Changing a two-helix minibinder against a Roseateles response regulator

The target is a response regulator from an unclassified Roseateles bacterium, and the sequence used may be just one domain of it. The site spans target helices and neighboring loops, with a hydrophobic surface bordered by acidic side chains. All structures and binding outcomes here are computed from modelled interfaces, and none is measured.

Target sequence: MDEGLSVHRPSVAQLEPGCVHSLEPQKTAISARRSLLGLRHHGRHCWPRLGVNMAKKILIVEDQEEIRELIRVTLEFDDYEIHEAANGTEGLAQAQRLRPDLMLLDVMMPGGLNGLEVCQKVKADAGLKRTKVVLLTARGQEADKQAGAKAGADEYLIKPFSPLELMKVISKVIR

Starting binder, 81 residues: QEFFDFSADAAEIFERYRQFVRQQGDFFPIFAEKFARRYGRRSGARDARRLARRLRALRRRLVRLYRRVLLRQLEEVLRRQ

The two are predicted to dock like this:
Amino acid sequence: MDEGLSVHRPSVAQLEPGCVHSLEPQKTAISARRSLLGLRHHGRHCWPRLGVNMAKKILIVEDQEEIRELIRVTLEFDDYEIHEAANGTEGLAQAQRLRPDLMLLDVMMPGGLNGLEVCQKVKADAGLKRTKVVLLTARGQEADKQAGAKAGADEYLIKPFSPLELMKVISKVIR
Amino acid sequence: QEFFDFSADAAEIFERYRQFVRQQGDFFPIFAEKFARRYGRRSGARDARRLARRLRALRRRLVRLYRRVLLRQLEEVLRRQ
């Protein structure tokens, strides 16, 4: 579905071939210096350091594809790097590899690890200290929020959730 | 016992649906602003109507997805008796 947008434009470098900016000043001596000084020439103001603007990583751990799709569509136009896992075991493995900024983690998942167990393991992992965990809970399990708090969850989102609820919770737990 | 839990679960799911319906007017402008910010930079050049059509299609997709998720949850609650 994303192919409909004009997403594969040439790099920006193609936008100004031979611009009057006339920078190759003096190209001979400057080109050698440029390899060393280029960063200093512009880095002070125009361009923030690249690492500071990296997209936040969100890992969705949810076995129901429709819920993963609802989350993806809701966040499609934000600058997040979205990753997905369909079960708790893969979710934990991906969390350890990716070190995401946020996990959206379903509590009730069939098979191996459930969401409370994954949350507990994530919060006990020193390499994941900055990972925030939002548990996705069903309404009939409201009484189990205490279990999520004991596992270390940062916030909760009750299914079915609206786009507003999702965006609000995400903005609350990540900057 | 199970009977009581069933009724409360169904009522809460219906309330979540009513809330979603009421909130559509609130989230669409936010969603549209994000869409325009992402794609409006160059496209504001010539084709605002095409962008508007795409935004409406995405809104409809969101509504359909939400309804499918909600209906599946309701079906599960009803199946448990």

The binder's first helix lies along the target's Pro160 to Leu164 stretch and reaches Phe77 and Asp78. Its second helix covers the target's Leu70 and Val73 and forms salt bridges with Glu66 and Glu69. Each step is compared with the parent sequence, the best design up to that point.

Step 1 changes binder Phe31 to Glu and Glu76 to Lys. Phe31 rests against target Thr74 and Phe77, while Glu76 only grazes target Gln64. Predicted affinity is far lower, and the model cannot place the binder reliably. Putting a charge against a hydrophobic patch is the likely cost, though the two changes are not separated.

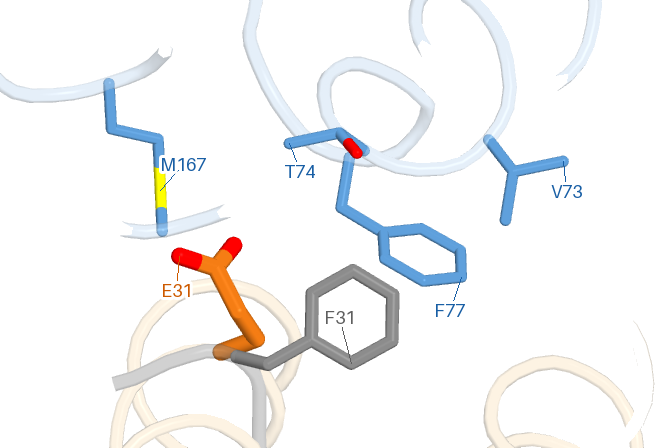
Phe31 to Glu, overlaid on the parent's pose near target Thr74 and Phe77, with the old side chain gray, the new one orange and target residues blue. Throughout, dashed lines are the polar contacts of just the one model drawn; the text goes by what most predictions agree on, which may be fewer bonds.

Step 2 changes binder Tyr66 to Trp and Gln73 to Glu. Tyr66 contacts target Pro160 and Phe161 and hydrogen bonds to the Pro160 backbone; Gln73 brushes Lys159 and Pro160. The pair comes out behind in the prediction. Trp66 meets target Leu70, Phe161 and Ser162 and bonds to the Phe161 backbone instead, while Glu73 lies against Pro160. The binder shifts, and its Arg16 loses a backbone hydrogen bond to target Ile158. The larger ring may crowd this loop, but Glu73 could also contribute.

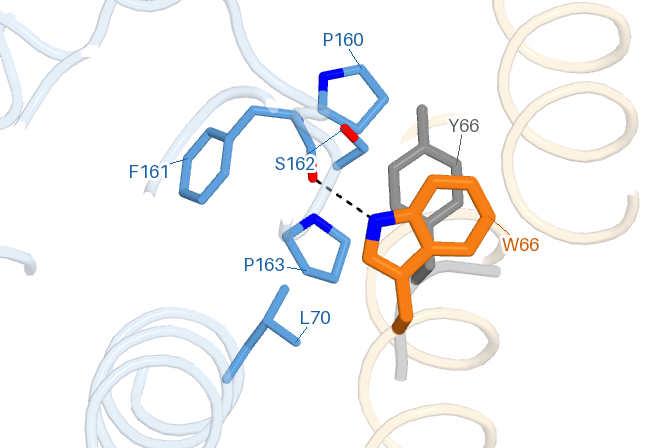
Tyr66 to Trp beside target Leu70 and Pro160 through Pro163.

Step 3 changes binder Phe31, the ring against target Thr74 and Phe77, to Trp. This is predicted to be harmless but no real gain, so it is not kept. Trp31 contacts target Val73 and Phe77 and hydrogen bonds to the Thr74 backbone. The patch apparently accepts either aromatic ring.

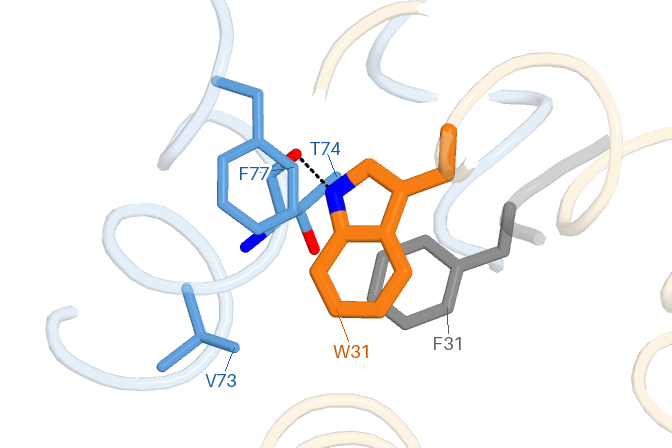
Phe31 to Trp with target Val73, Thr74 and Phe77.

Step 4 changes binder Gln73, in glancing contact with target Lys159 and Pro160, to Met. Predicted affinity is about level, and the parent sequence stands. Met73 sits more firmly against both residues, but the pose shifts and binder Arg16 again loses its bond to target Ile158. Gain and loss may cancel.

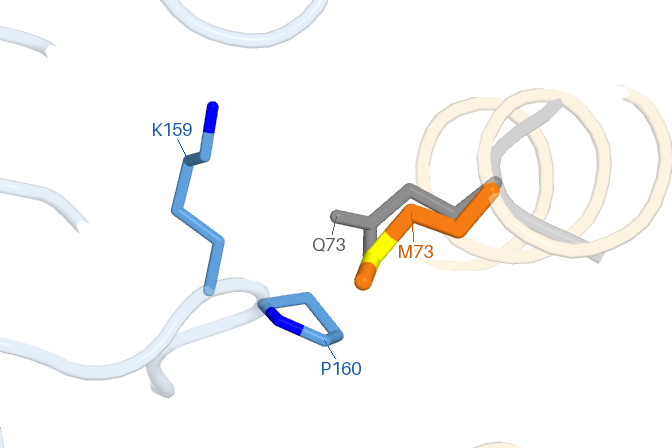
Gln73 to Met near target Lys159 and Pro160, with the old binder overlaid on the new pose.

Step 5 changes binder Val69, which touches target Glu66 and Ile67, to Gln. The variant is expected to be a stronger binder and becomes the parent sequence. Gln69 keeps Ile67, reaches Pro160 and Phe161, and hydrogen bonds to the Phe161 backbone. Binder Arg54 also gains a salt bridge with target Glu76. The longer side chain probably helps by carrying an amide to a backbone group that valine cannot bond with.

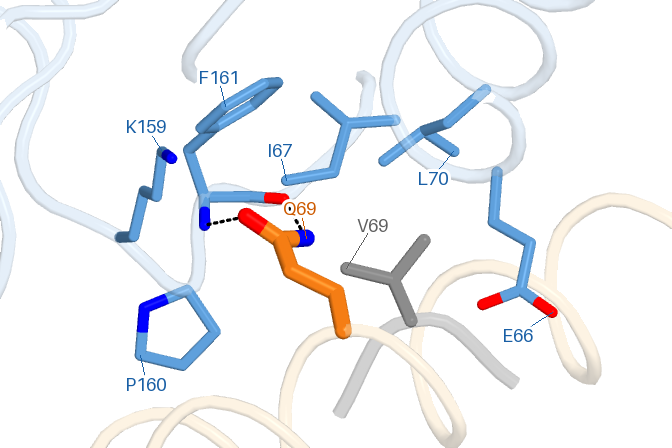
Val69 to Gln among target Glu66, Ile67, Pro160 and Phe161.

Step 6 changes binder Arg38 to Asn and Arg72 to Asn. Arg38 leans on target Phe77, and Arg72 forms a salt bridge with target Glu66. Together they are predicted to destabilize the complex. Asn38 still touches Phe77 and bonds to its backbone, but Asn72 has no lasting contact, and in the shifted pose binder Leu70 leaves target Pro160. Losing the salt bridge and positive charge beside an acidic surface is a plausible cause.

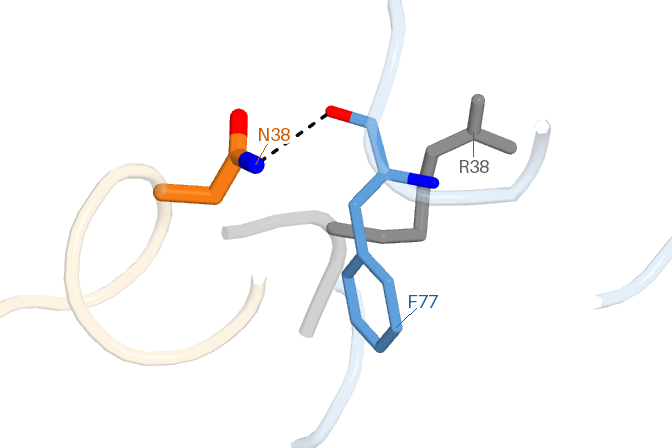
Arg38 to Asn beside target Phe77, with the old binder overlaid on the new pose.

Step 7 changes binder Lys34, the salt-bridge partner of target Asp78, to Arg. Predicted affinity is lower. Arg34 keeps the bridge and adds contact with target Met167, while binder Leu65 and Leu70 lose contact with target Glu66 and Pro160, respectively. The local contacts do not explain the drop.

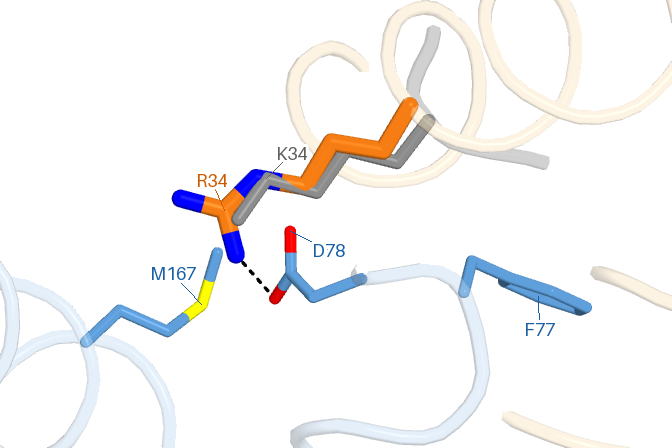
Lys34 to Arg with target Phe77, Asp78 and Met167.

Step 8 changes binder Leu70 to Tyr and Leu71 to Gln. Leu70 rests on target Pro160, and Leu71 has no consistent partner. The pair is predicted to be helpful, and both changes are carried forward. Tyr70 keeps Pro160 and adds a hydrogen bond to the Phe161 backbone, while Gln71 stays off the target. The pose shifts, trading several contacts elsewhere. A ring that both covers proline and bonds to the loop seems the likelier source of the gain, though it is not tested alone.

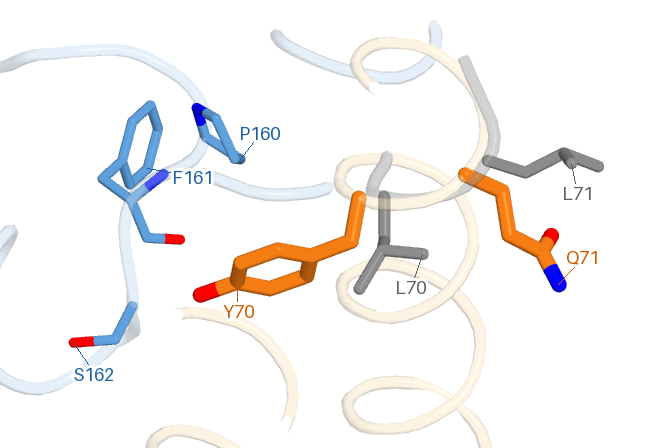
Leu70 to Tyr and Leu71 to Gln near target Pro160, Phe161 and Ser162, with the old binder overlaid on the new pose.

Step 9 changes binder Gln69 to Arg and Gln73 to Met. Gln69 now contacts target Ile67, Leu70 and Pro160 and bonds to the Phe161 backbone; Gln73 contacts Lys159 and Pro160. This variant comes out far behind in the prediction, with no dependable pose. Since Met73 was tolerated on an earlier parent, suspicion falls on Arg69, which brings bulk and charge into a largely nonpolar spot.

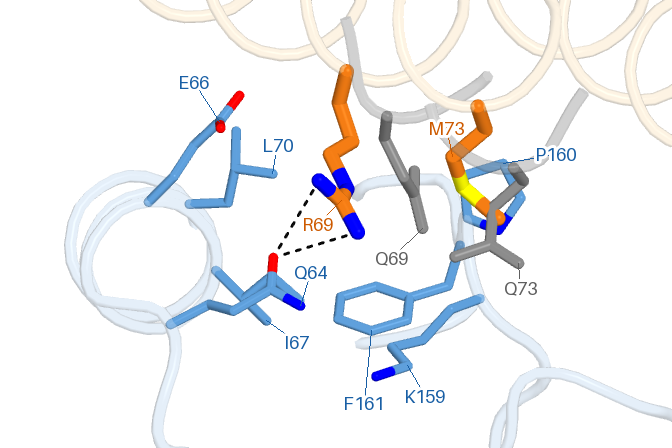
Gln69 to Arg and Gln73 to Met near target Ile67, Leu70 and Lys159 through Phe161.

Step 10 changes binder Leu62, which covers target Val73 and Thr74, to Arg, and Gln69, bonded to the target's Phe161 backbone, to Tyr. The result is expected to be a weaker binder. The pose shifts, and Arg62 retains only Val73. Tyr69 lies against target Ile67, Leu70, Pro160 and Phe161 but makes no hydrogen bond. Either the missing bond or the charge on a hydrophobic surface could be responsible.

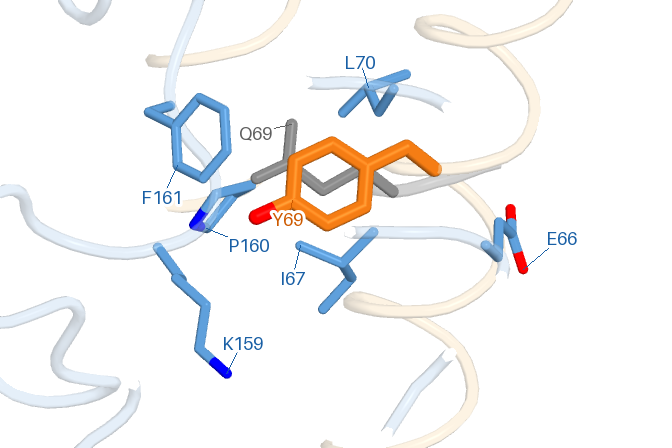
Gln69 to Tyr among target Ile67, Leu70, Pro160 and Phe161.

Step 11 changes binder Lys34 to Pro and Arg38 to Gln. Both old residues touch target Phe77; Lys34 pairs with Asp78, and Arg38 bonds to the backbone of Phe77 and Asp78. The changes are predicted to be very harmful. The binder adopts a different pose, with both new residues merely skimming target Leu36. Proline probably disrupts the first helix, and both positive charges near Asp78 are gone.

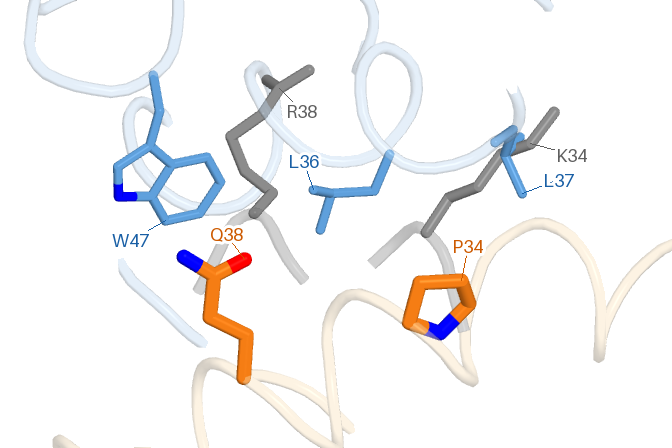
Lys34 to Pro and Arg38 to Gln near target Leu36, Leu37 and Trp47, with the old binder overlaid on the new pose.

Step 12 changes binder Arg50, which has no persistent target contact, to Glu. Predicted affinity is essentially unchanged, and Arg50 is retained. The pose shifts, but Glu50 also finds no partner, suggesting that charge matters little at this position.

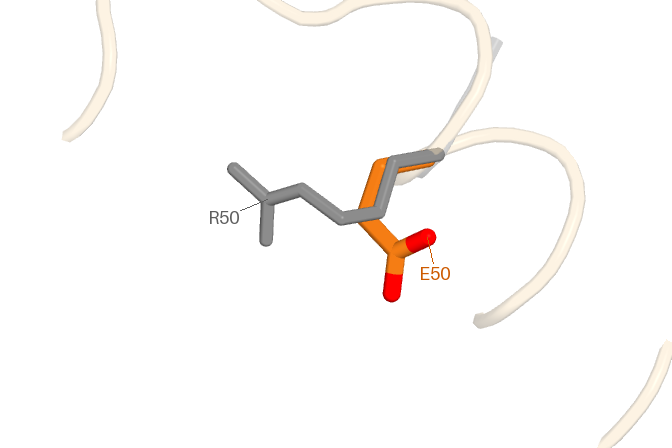
Arg50 to Glu, with the old binder overlaid on the new pose and no target residue close enough to draw.

Step 13 changes binder Arg61 to Ser and Leu62 to Gln. Arg61 forms a salt bridge with target Glu69, though it also sits near the like charge of target Arg72, and Leu62 covers Val73 and Thr74. The pair is predicted to destabilize the complex severely, and no trustworthy pose emerges. Removing a salt bridge and an adjacent hydrophobic contact together likely unseats the second helix.

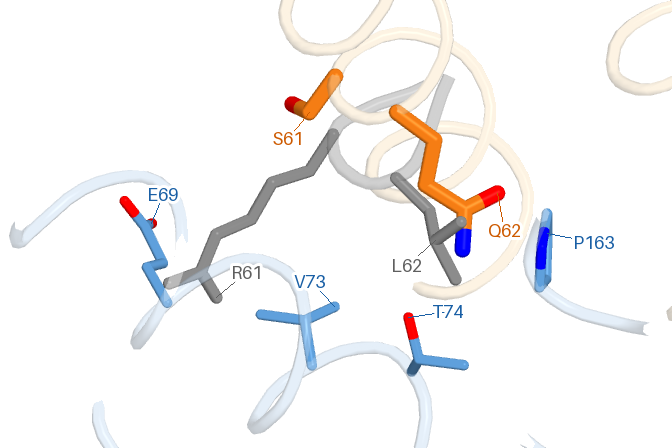
Arg61 to Ser and Leu62 to Gln, overlaid on the parent's pose near target Glu69, Val73, Thr74 and Pro163.

Step 14 changes binder Phe14 to Val and Gln23 to Glu. Phe14 has no regular target contact, and Gln23 touches target Leu164. Predicted affinity is higher, and both changes enter the parent sequence. Val14 meets target Pro10 and Gln14, while Glu23 keeps Leu164 and hydrogen bonds to Ser162. In the shifted pose, binder Asp9 pairs with target Arg139 and binder Leu74 reaches target Leu15. The smaller valine may let the target's N-terminal segment approach, and carboxylate is a good acceptor for serine, but their shares are unknown.

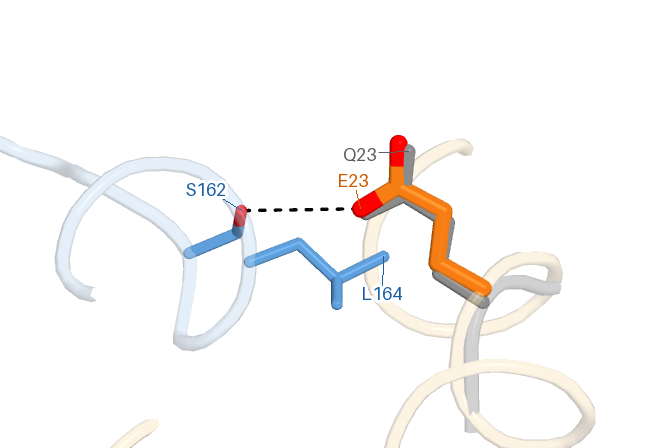
Gln23 to Glu beside target Ser162 and Leu164, with the old binder overlaid on the new pose.

Step 15 changes binder Lys34 to Arg and Leu58 to Tyr. Both old residues touch target Phe77, and Lys34 also pairs with Asp78. The variant comes out about even in the prediction and is not adopted. Arg34 keeps the salt bridge but leaves Phe77. Tyr58 contacts target Val73, Glu76 and Phe77 and bonds to the Val73 backbone, as the pose shifts. Tyr58 might offset the cost of Arg34 seen in step 7, although the parent differs.

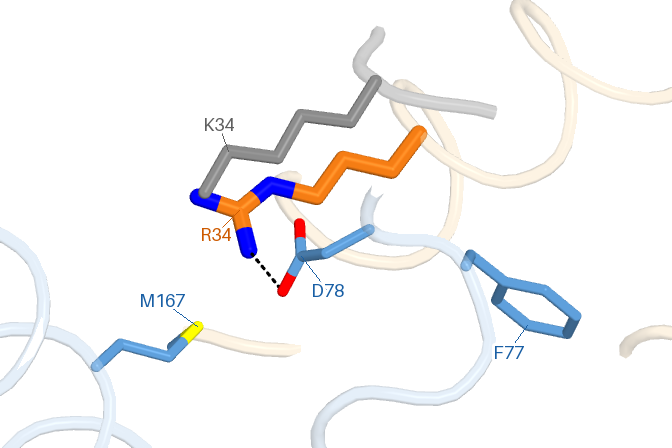
Lys34 to Arg near target Phe77, Asp78 and Met167.

The best design overall comes from step 14 and carries Phe14 to Val, Gln23 to Glu, Val69 to Gln, Leu70 to Tyr and Leu71 to Gln. Its predicted affinity is far higher than that of the start, and its interface is modelled with confidence. In this model Gln71 also touches target Val12 and Leu15.

Final sequence: QEFFDFSADAAEIVERYRQFVREQGDFFPIFAEKFARRYGRRSGARDARRLARRLRALRRRLVRLYRRQYQRQLEEVLRRQ

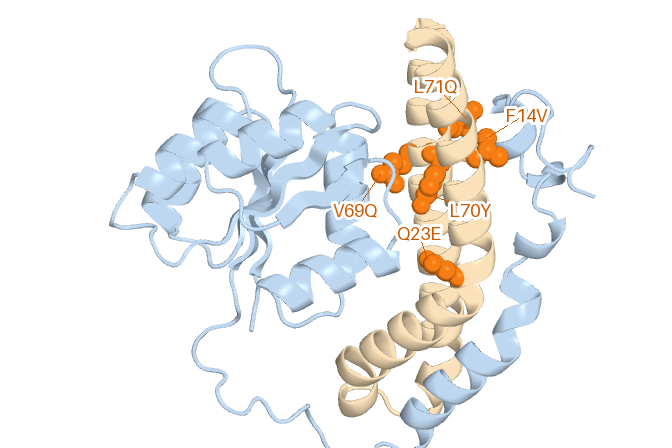
The final complex, with the target pale blue, the binder pale orange and side chains that differ from the start as orange spheres.

Against this target, the predictions favor a hydrophobic center with well-placed polar partners around it. Binder Phe27, an aromatic residue at 31, Phe35, Leu58, Leu62 and Leu65 cover the surface formed by target Leu70, Val73, Thr74, Phe77 and Pro163. The target's Pro160 to Ser162 loop favors side chains that both pack and hydrogen bond: Gln at binder position 69 has the clearest support, while Tyr70 and Glu23, like the small Val14, were gained only in paired changes. The predictions also favor keeping Tyr66 and the positive charges of binder Lys34, Arg38, Arg61 and Arg72, which face the target's acidic rim. They argue, mostly from paired changes, against charged or strongly polar residues at 31 and 62, Arg or Tyr at 69, and proline within the first helix. Added contacts alone do not guarantee higher predicted affinity.